# Designing a minibinder for archaeal ribonuclease P protein component 1

Target sequence: MRKRDALMLYGGEVIGLKIKVTDSLDPTLIGREGWIVDESEKTLIMNVGERGEITVPKKGLRFTVEDFVDSHPSAAIISKLGRVEMDGNMLLHRHHSRLKKVDKIIYSKKGRKEV

Starting binder sequence: GYIEELKEKTRKIMRSGLPQNQAVKKLIDLASEAENYFIEKNKKSLSPEELEERADDFMDEVLEAIVDIIDEEENQ

A model of the two together, with the target as the first chain:
Amino acid sequence: MRKRDALMLYGGEVIGLKIKVTDSLDPTLIGREGWIVDESEKTLIMNVGERGEITVPKKGLRFTVEDFVDSHPSAAIISKLGRVEMDGNMLLHRHHSRLKKVDKIIYSKKGRKEV
Amino acid sequence: GYIEELKEKTRKIMRSGLPQNQAVKKLIDLASEAENYFIEKNKKSLSPEELEERADDFMDEVLEAIVDIIDEEENQ
Repeated sequence: MRKRDALMLYGGEVIGLKIKVTDSLDPTLIGREGWIVDESEKTLIMNVGERGEITVPKKGLRFTVEDFVDSHPSAAIISKLGRVEMDGNMLLHRHHSRLKKVDKIIYSKKGRKEV
Repeated sequence: GYIEELKEKTRKIMRSGLPQNQAVKKLIDLASEAENYFIEKNKKSLSPEELEERADDFMDEVLEAIVDIIDEEENQ
């Protein structure tokens, strides 16, 4: 993976990606598949479709991107790369990104003015 | 200005000899720092809506600048 592609991928929004855990420091998480619905400095929150969300630590995590919501900001880079495996360590301690605004834009209560 | 300083920081990261993931993480952090700089500089003079739009435009410029330097360094 080229550094420019990695910048776009890891600097982008991860909420709205469907992922499959391929490695973790907690082996019970390996093979879990679901949608990323939230993110903190050290964790991802995945909806795994069984009435629940699980907390997945970023440290030591590896996962593949299986799908994405319509109009996801990373759709173009993910489609360019094909099968994408991401290193969760690269996502540690990020907290300010304009690219994380997909949920805010899509699911806002229409407080945005039309211009 | 700030973009020229940003480009120079990007060059230093590219020339640092760091492993790829460490270099890329530093570049992500650099972009985040630029966003914070823009927000803090302009939050008193812009409405929240104008601030959001202009910050998005600024961050497009920041990311373009970082990518331009990555391309230059990989071609040399």

All structures and binding effects described here come from computation, not measurement.

## Round 1: Lys25Ile, Glu49Asp, Glu52Tyr, Asp71Gln

These mutations likely left the binder looser than the running best, which remained the starting design. The variant had no reliable placement on the target. Binder positions 25, 49 and 52 had made little or no contact, but Asp71, on helix 3, had formed a salt bridge with target Arg4. Neutral glutamine cannot supply that charge, which may have contributed.

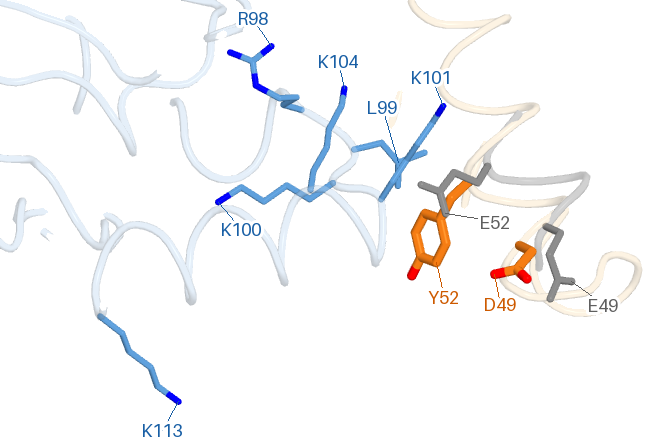
Glu52Tyr and Glu49Asp near target Arg98, Lys101 and Lys104, with old side chains gray, new ones orange and target residues blue. Dashes in these pictures mark polar contacts in a single prediction; the description keeps to bonds found in a majority of the models.

## Round 2: Asn21Gln, Val24Glu, Lys25His, Glu35Ser

Predicted binding after these mutations was far weaker, and no trustworthy pose emerged. On binder helix 2, Asn21 had hydrogen-bonded to target Asp87, Glu35 had paired with target Arg98, and Val24 had nestled against target Lys3, Ala6 and Met90. Putting a charge in that last, largely nonpolar spot was plausibly costly.

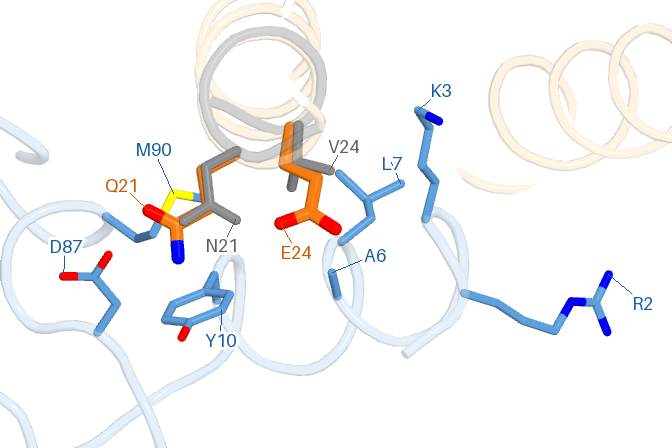
Val24Glu and Asn21Gln, laid onto the earlier pose, near target Ala6, Asp87 and Met90.

## Round 3: Ile70Met

Our model estimated that Ile70Met left binding about the same, so it was not kept. Isoleucine on helix 3 had rested against target Arg4, while the longer methionine also reached target Lys3 and Leu7. The extra reach brought no evident benefit.

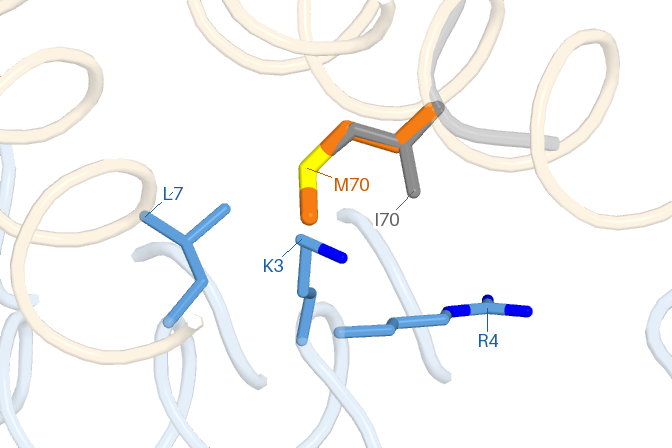
Ile70Met beside target Lys3, Arg4 and Leu7, with the old binder laid onto the new pose.

## Round 4: Gln20Val, Ala31Tyr, Ile70Leu

This trio likely made the binder much tighter, and it became the running best. On helix 2, Ala31 had made no lasting contact, whereas tyrosine lay against target Arg98 and Leu99 and hydrogen-bonded to the Arg98 backbone. Its ring and hydroxyl seem suited to a loop offering both greasy and polar partners.

Binder Val20 traded glutamine's hydrogen bond to the target Met1 backbone for packing against that residue, and Leu70 added contact with target Lys3. The pose also shifted and salt bridges formed elsewhere, so no single mutation could claim the gain.

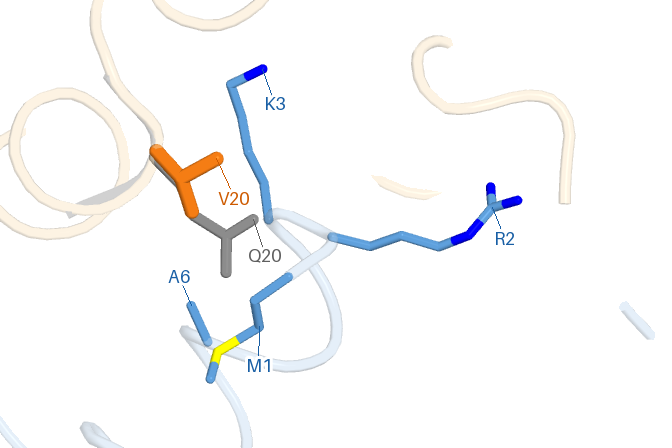
Gln20Val near target Met1 and Lys3, with the old binder laid onto the new pose.

## Round 5: Lys25Leu, Ser32Asn, Val67Phe, Leu70Ile

Computed binding after these mutations was stronger, and all were carried forward. On helix 3, Val67 had touched only target Ile106. Phenylalanine spread across target Arg4, Leu7, Met8, Leu99 and Ile105, a mostly hydrophobic patch that plausibly rewards a large ring.

Binder Leu25 gave up lysine's hydrogen bond to the target Leu92 backbone and packed against Met90 and Arg94. Previously idle position 32 gained a hydrogen bond to target Ser97, and position 70 returned to isoleucine. The pose moved again, costing binder Tyr31 its bond to the target Arg98 backbone.

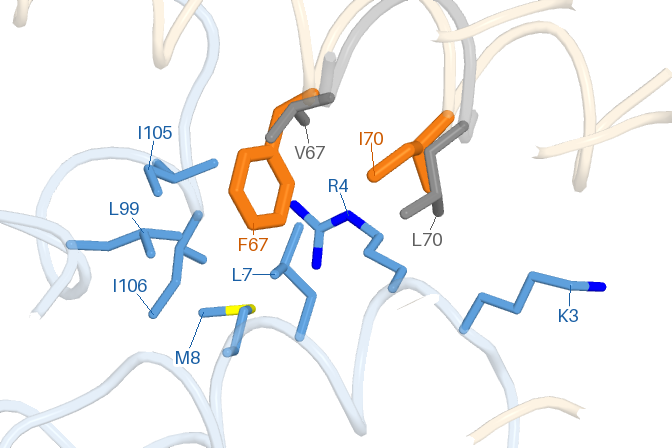
Val67Phe and Leu70Ile among target Arg4, Leu7, Met8, Leu99 and Ile105.

## Round 6: Leu25Arg, Asp56Asn, Asn75Asp

The model estimated that this set diminished binding. Binder Arg25 found new hydrogen bonds to the target backbone around Met90, but Asn56 lost aspartate's salt bridge to target Lys101, and Asp75 only grazed target Arg2, where asparagine had made a hydrogen bond. The losses apparently outweighed the gains.

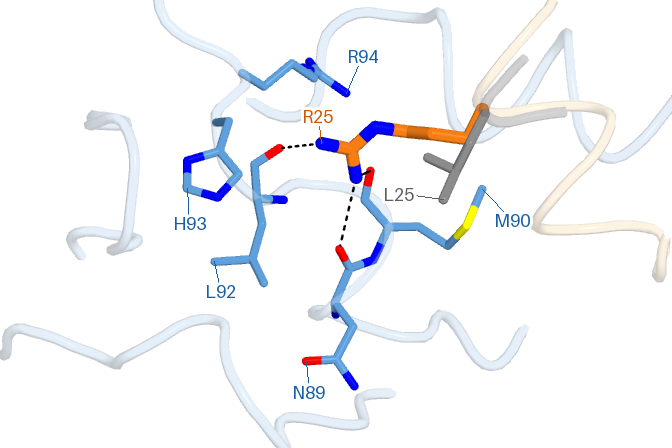
Leu25Arg beside target Asn89, Met90, Leu92 and Arg94.

## Round 7: Asn21Ile, Leu25Phe, Phe67Glu

This variant was likely far looser than the running best. Binder Ile21 and Phe25 both added packing against target Tyr10. Glu67 formed salt bridges with target Arg4 and Lys109 but abandoned the ring's contacts with Leu7, Leu99 and Ile105. Charge pairing seemed a poor substitute for covering that hydrophobic patch.

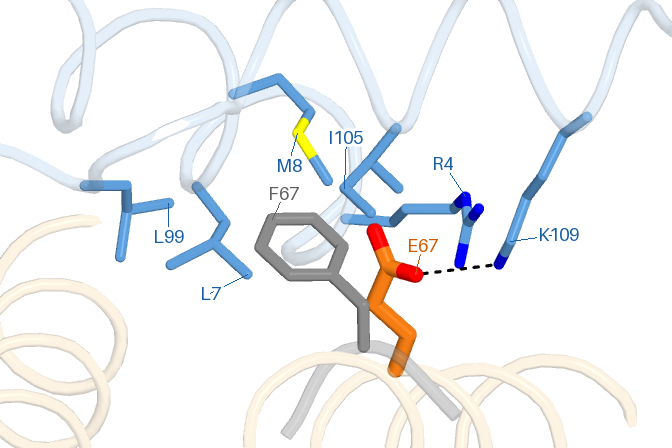
Phe67Glu among target Arg4, Leu7, Met8 and Lys109.

## Round 8: Ala23Phe, Val24Ala, Asp71Ala

Binding after these mutations was predicted to be much weaker. Binder Phe23 touched only target Lys3, as alanine had. Ala24 kept target Ala6 but lost Leu7 and Met90, and Ala71 lost the salt bridge to target Arg4. Either truncation could have been responsible.

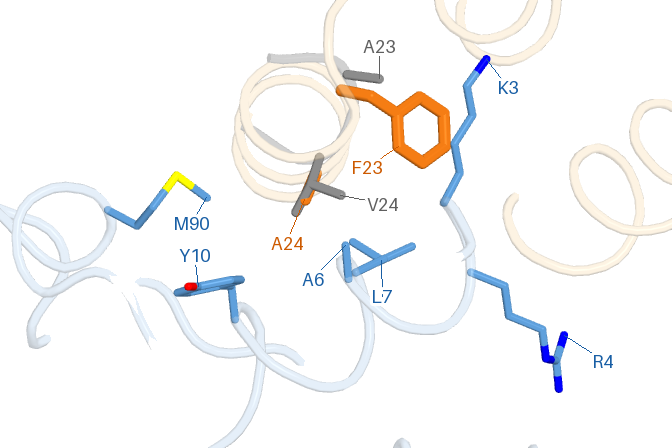
Val24Ala and Ala23Phe near target Lys3, Ala6, Leu7 and Met90.

## Round 9: Leu63Tyr, Asp71Glu, Glu74Trp

Our model estimated a large drop in binding and could not settle on a pose. Binder Leu63 had packed against target Leu99 and Ile105. Glu74, late in helix 3, had formed a salt bridge with target Arg2 and hydrogen bonds to the backbone of Lys3 and Arg4. Tryptophan cannot reproduce that network, although Glu71 preserved the neighboring charge.

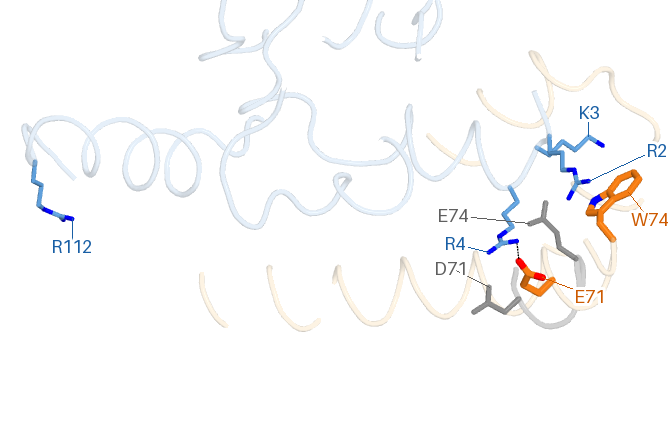
Glu74Trp and Asp71Glu near target Arg2, Lys3 and Arg4.

## Round 10: Val20Met, Asp60Asn, Glu74Ala

The resulting binder was likely much looser. Met20 added contact with target Met1, but Asn60 lost aspartate's salt bridge to target Lys101, and Ala74 lost glutamate's whole network. Removing acids that faced such a basic surface was the probable cause.

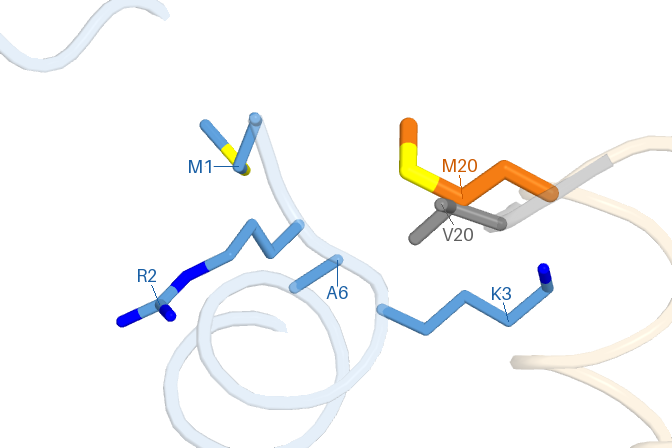
Val20Met beside target Met1, Arg2 and Lys3.

## Round 11: Glu64Ile

Modelled binding after Glu64Ile was stronger, making this the running best. Glutamate on helix 3 had no stable partner, while isoleucine packed against target Ile105. Nearby, binder Asp60 gained contact with that residue too, and Leu63 reached target Val102 and Ile106. This lone mutation seems to have extended the hydrophobic interface without sacrificing a salt bridge.

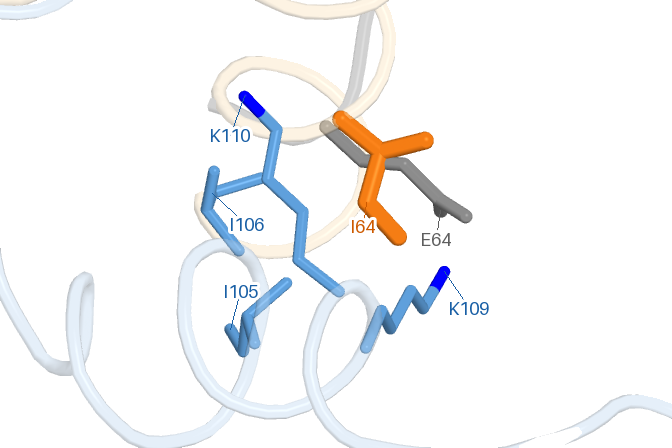
Glu64Ile near target Ile105, Ile106 and Lys109.

## Round 12: Tyr31Phe, Ile64Val, Asp71Arg

The model estimated that these mutations sharply reduced binding. Binder Phe31 still touched target Leu99 but lacked the hydroxyl that had by then bonded to the Lys100 backbone. The shorter Val64 lost target Ile105, and Arg71 put a positive charge beside target Arg4, replacing attraction with likely repulsion.

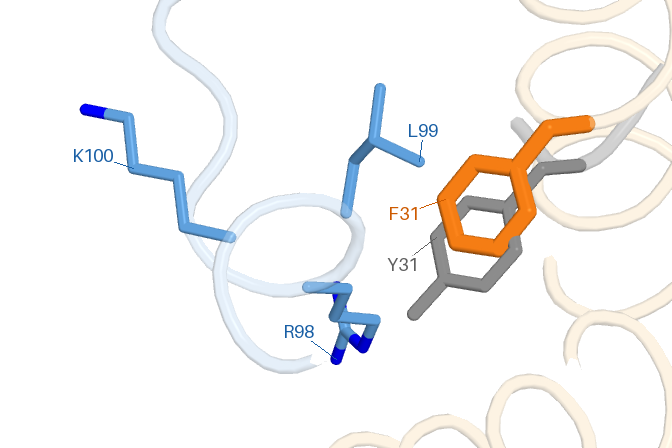
Tyr31Phe beside target Arg98, Leu99 and Lys100.

## Round 13: Val20Ala, Asn21Gln, Val24Ile, Glu74Gln

This variant was likely far looser than the running best and had no dependable pose. Binder positions 20, 21 and 24 had packed around target Lys3, Ala6, Leu7 and Met90, while Gln74 removed the charge facing target Arg2. Without a pose, these modest changes could not be disentangled.

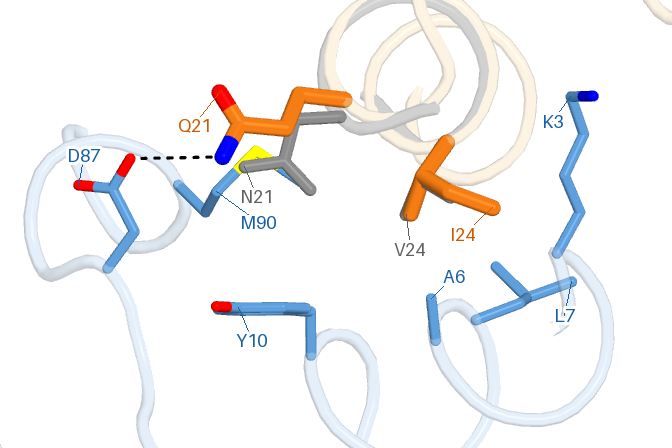
Val24Ile and Asn21Gln near target Ala6, Leu7, Asp87 and Met90.

## Round 14: Lys12Glu, Val20Thr, Asn21Asp, Tyr31Ala

Predicted binding after this set was weaker. Binder position 12 stayed out of the interface, and Thr20 kept valine's contact with target Lys3. The likelier culprits were Asp21, whose charge sat close to target Asp87, and Ala31, which lost the backbone hydrogen bond and scarcely reached target Leu99.

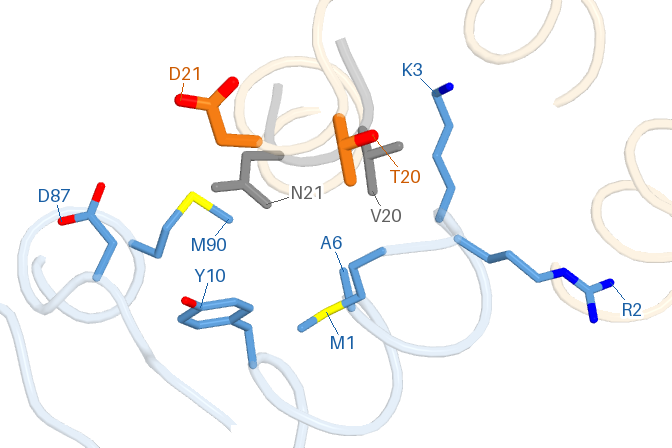
Val20Thr and Asn21Asp near target Lys3, Asp87 and Met90.

## Round 15: Glu74Ile

Our model estimated that Glu74Ile weakened binding. Isoleucine still leaned on target Arg2 and Arg4, but the salt bridge and hydrogen bonds vanished. Made alone, this mutation gave direct evidence that packing here could not replace glutamate's polar interactions.

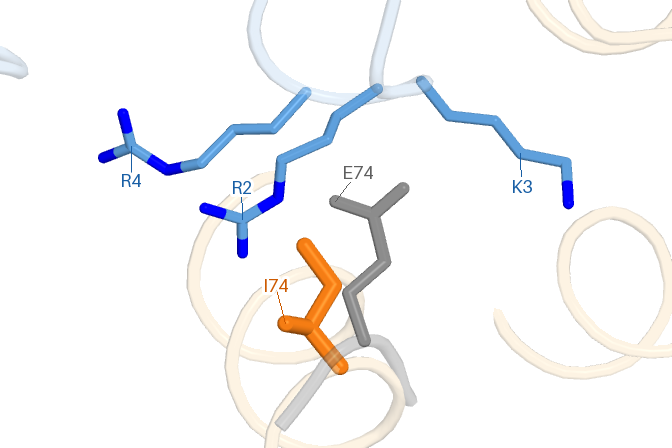
Glu74Ile beside target Arg2, Lys3 and Arg4.

## Round 16: Ile70Pro

Ile70Pro likely made the binder far looser, leaving no credible pose. Isoleucine had packed against target Arg4, a job methionine and leucine had also managed. Proline lacks a backbone NH and probably disrupted helix 3 near Phe67, Asp71 and Glu74.

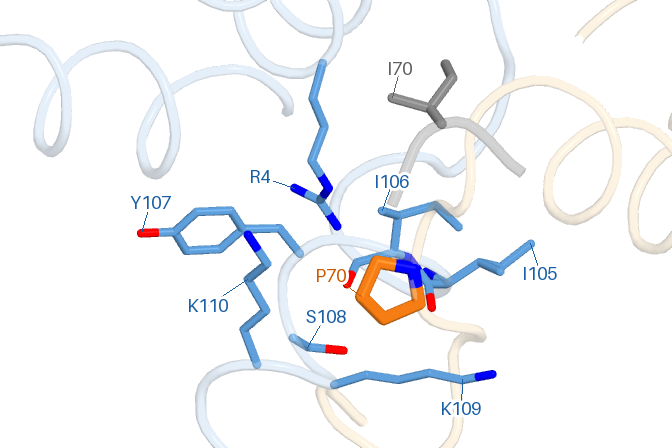
Ile70Pro, laid onto the earlier pose, near target Arg4, Ile106 and Lys109.

## Round 17: Asp60Thr, Phe67Val, Glu74Asn

Computed binding after these mutations was much weaker. Binder Thr60 lost the salt bridge to target Lys101, Val67 merely brushed the patch phenylalanine had covered, and Asn74 held no steady contact. Each loss may have contributed.

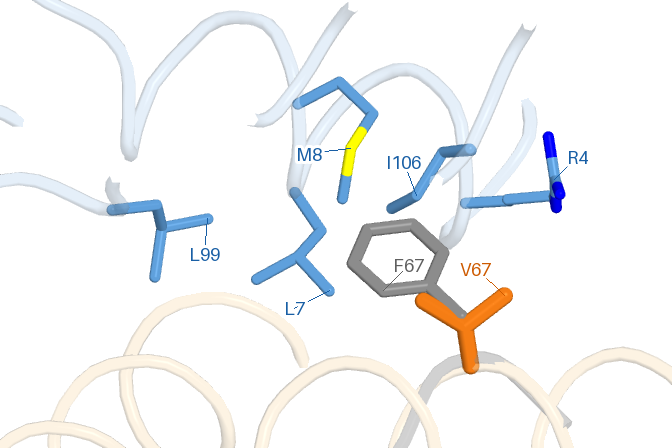
Phe67Val among target Arg4, Leu7, Met8, Leu99 and Ile106.

## The best design

The round 11 design finished on top, with a confidently modelled interface and far stronger predicted binding than the start. It carried Gln20Val, Lys25Leu, Ala31Tyr, Ser32Asn, Glu64Ile and Val67Phe.

Final binder sequence: GYIEELKEKTRKIMRSGLPVNQAVLKLIDLYNEAENYFIEKNKKSLSPEELEERADDFMDEVLIAIFDIIDEEENQ

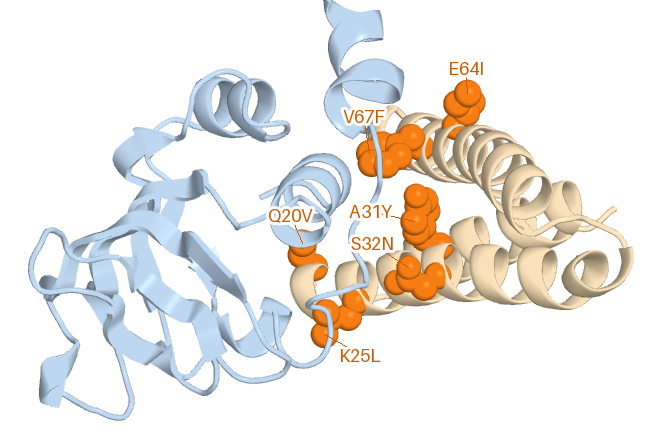
The final complex, with the target pale blue, the binder pale orange and side chains that differ from the start as orange spheres.

## What this target wants

The predictions favor a hydrophobic center. On binder helix 3, that means Leu63, Ile64 and a large ring at 67, together covering target Leu7, Met8, Leu99, Ile105 and Ile106. On helix 2, they favor nonpolar Val24, Leu25 and Ile28 along target Leu7, Tyr10 and Met90, plus Tyr31 for both packing and a backbone hydrogen bond.

Around that center, they favor acids facing the target's basic residues: binder Glu74 at Arg2 and the adjacent backbone, Asp71 at Arg4, and Asp56 and Asp60 at Lys101. The cases for Ile64 and Glu74 are cleanest, since most other positions changed only in groups.

The predictions argue against neutralizing those acids, shrinking or charging positions 24 and 67, placing like charges opposite target Arg4 or Asp87, and putting proline at binder position 70.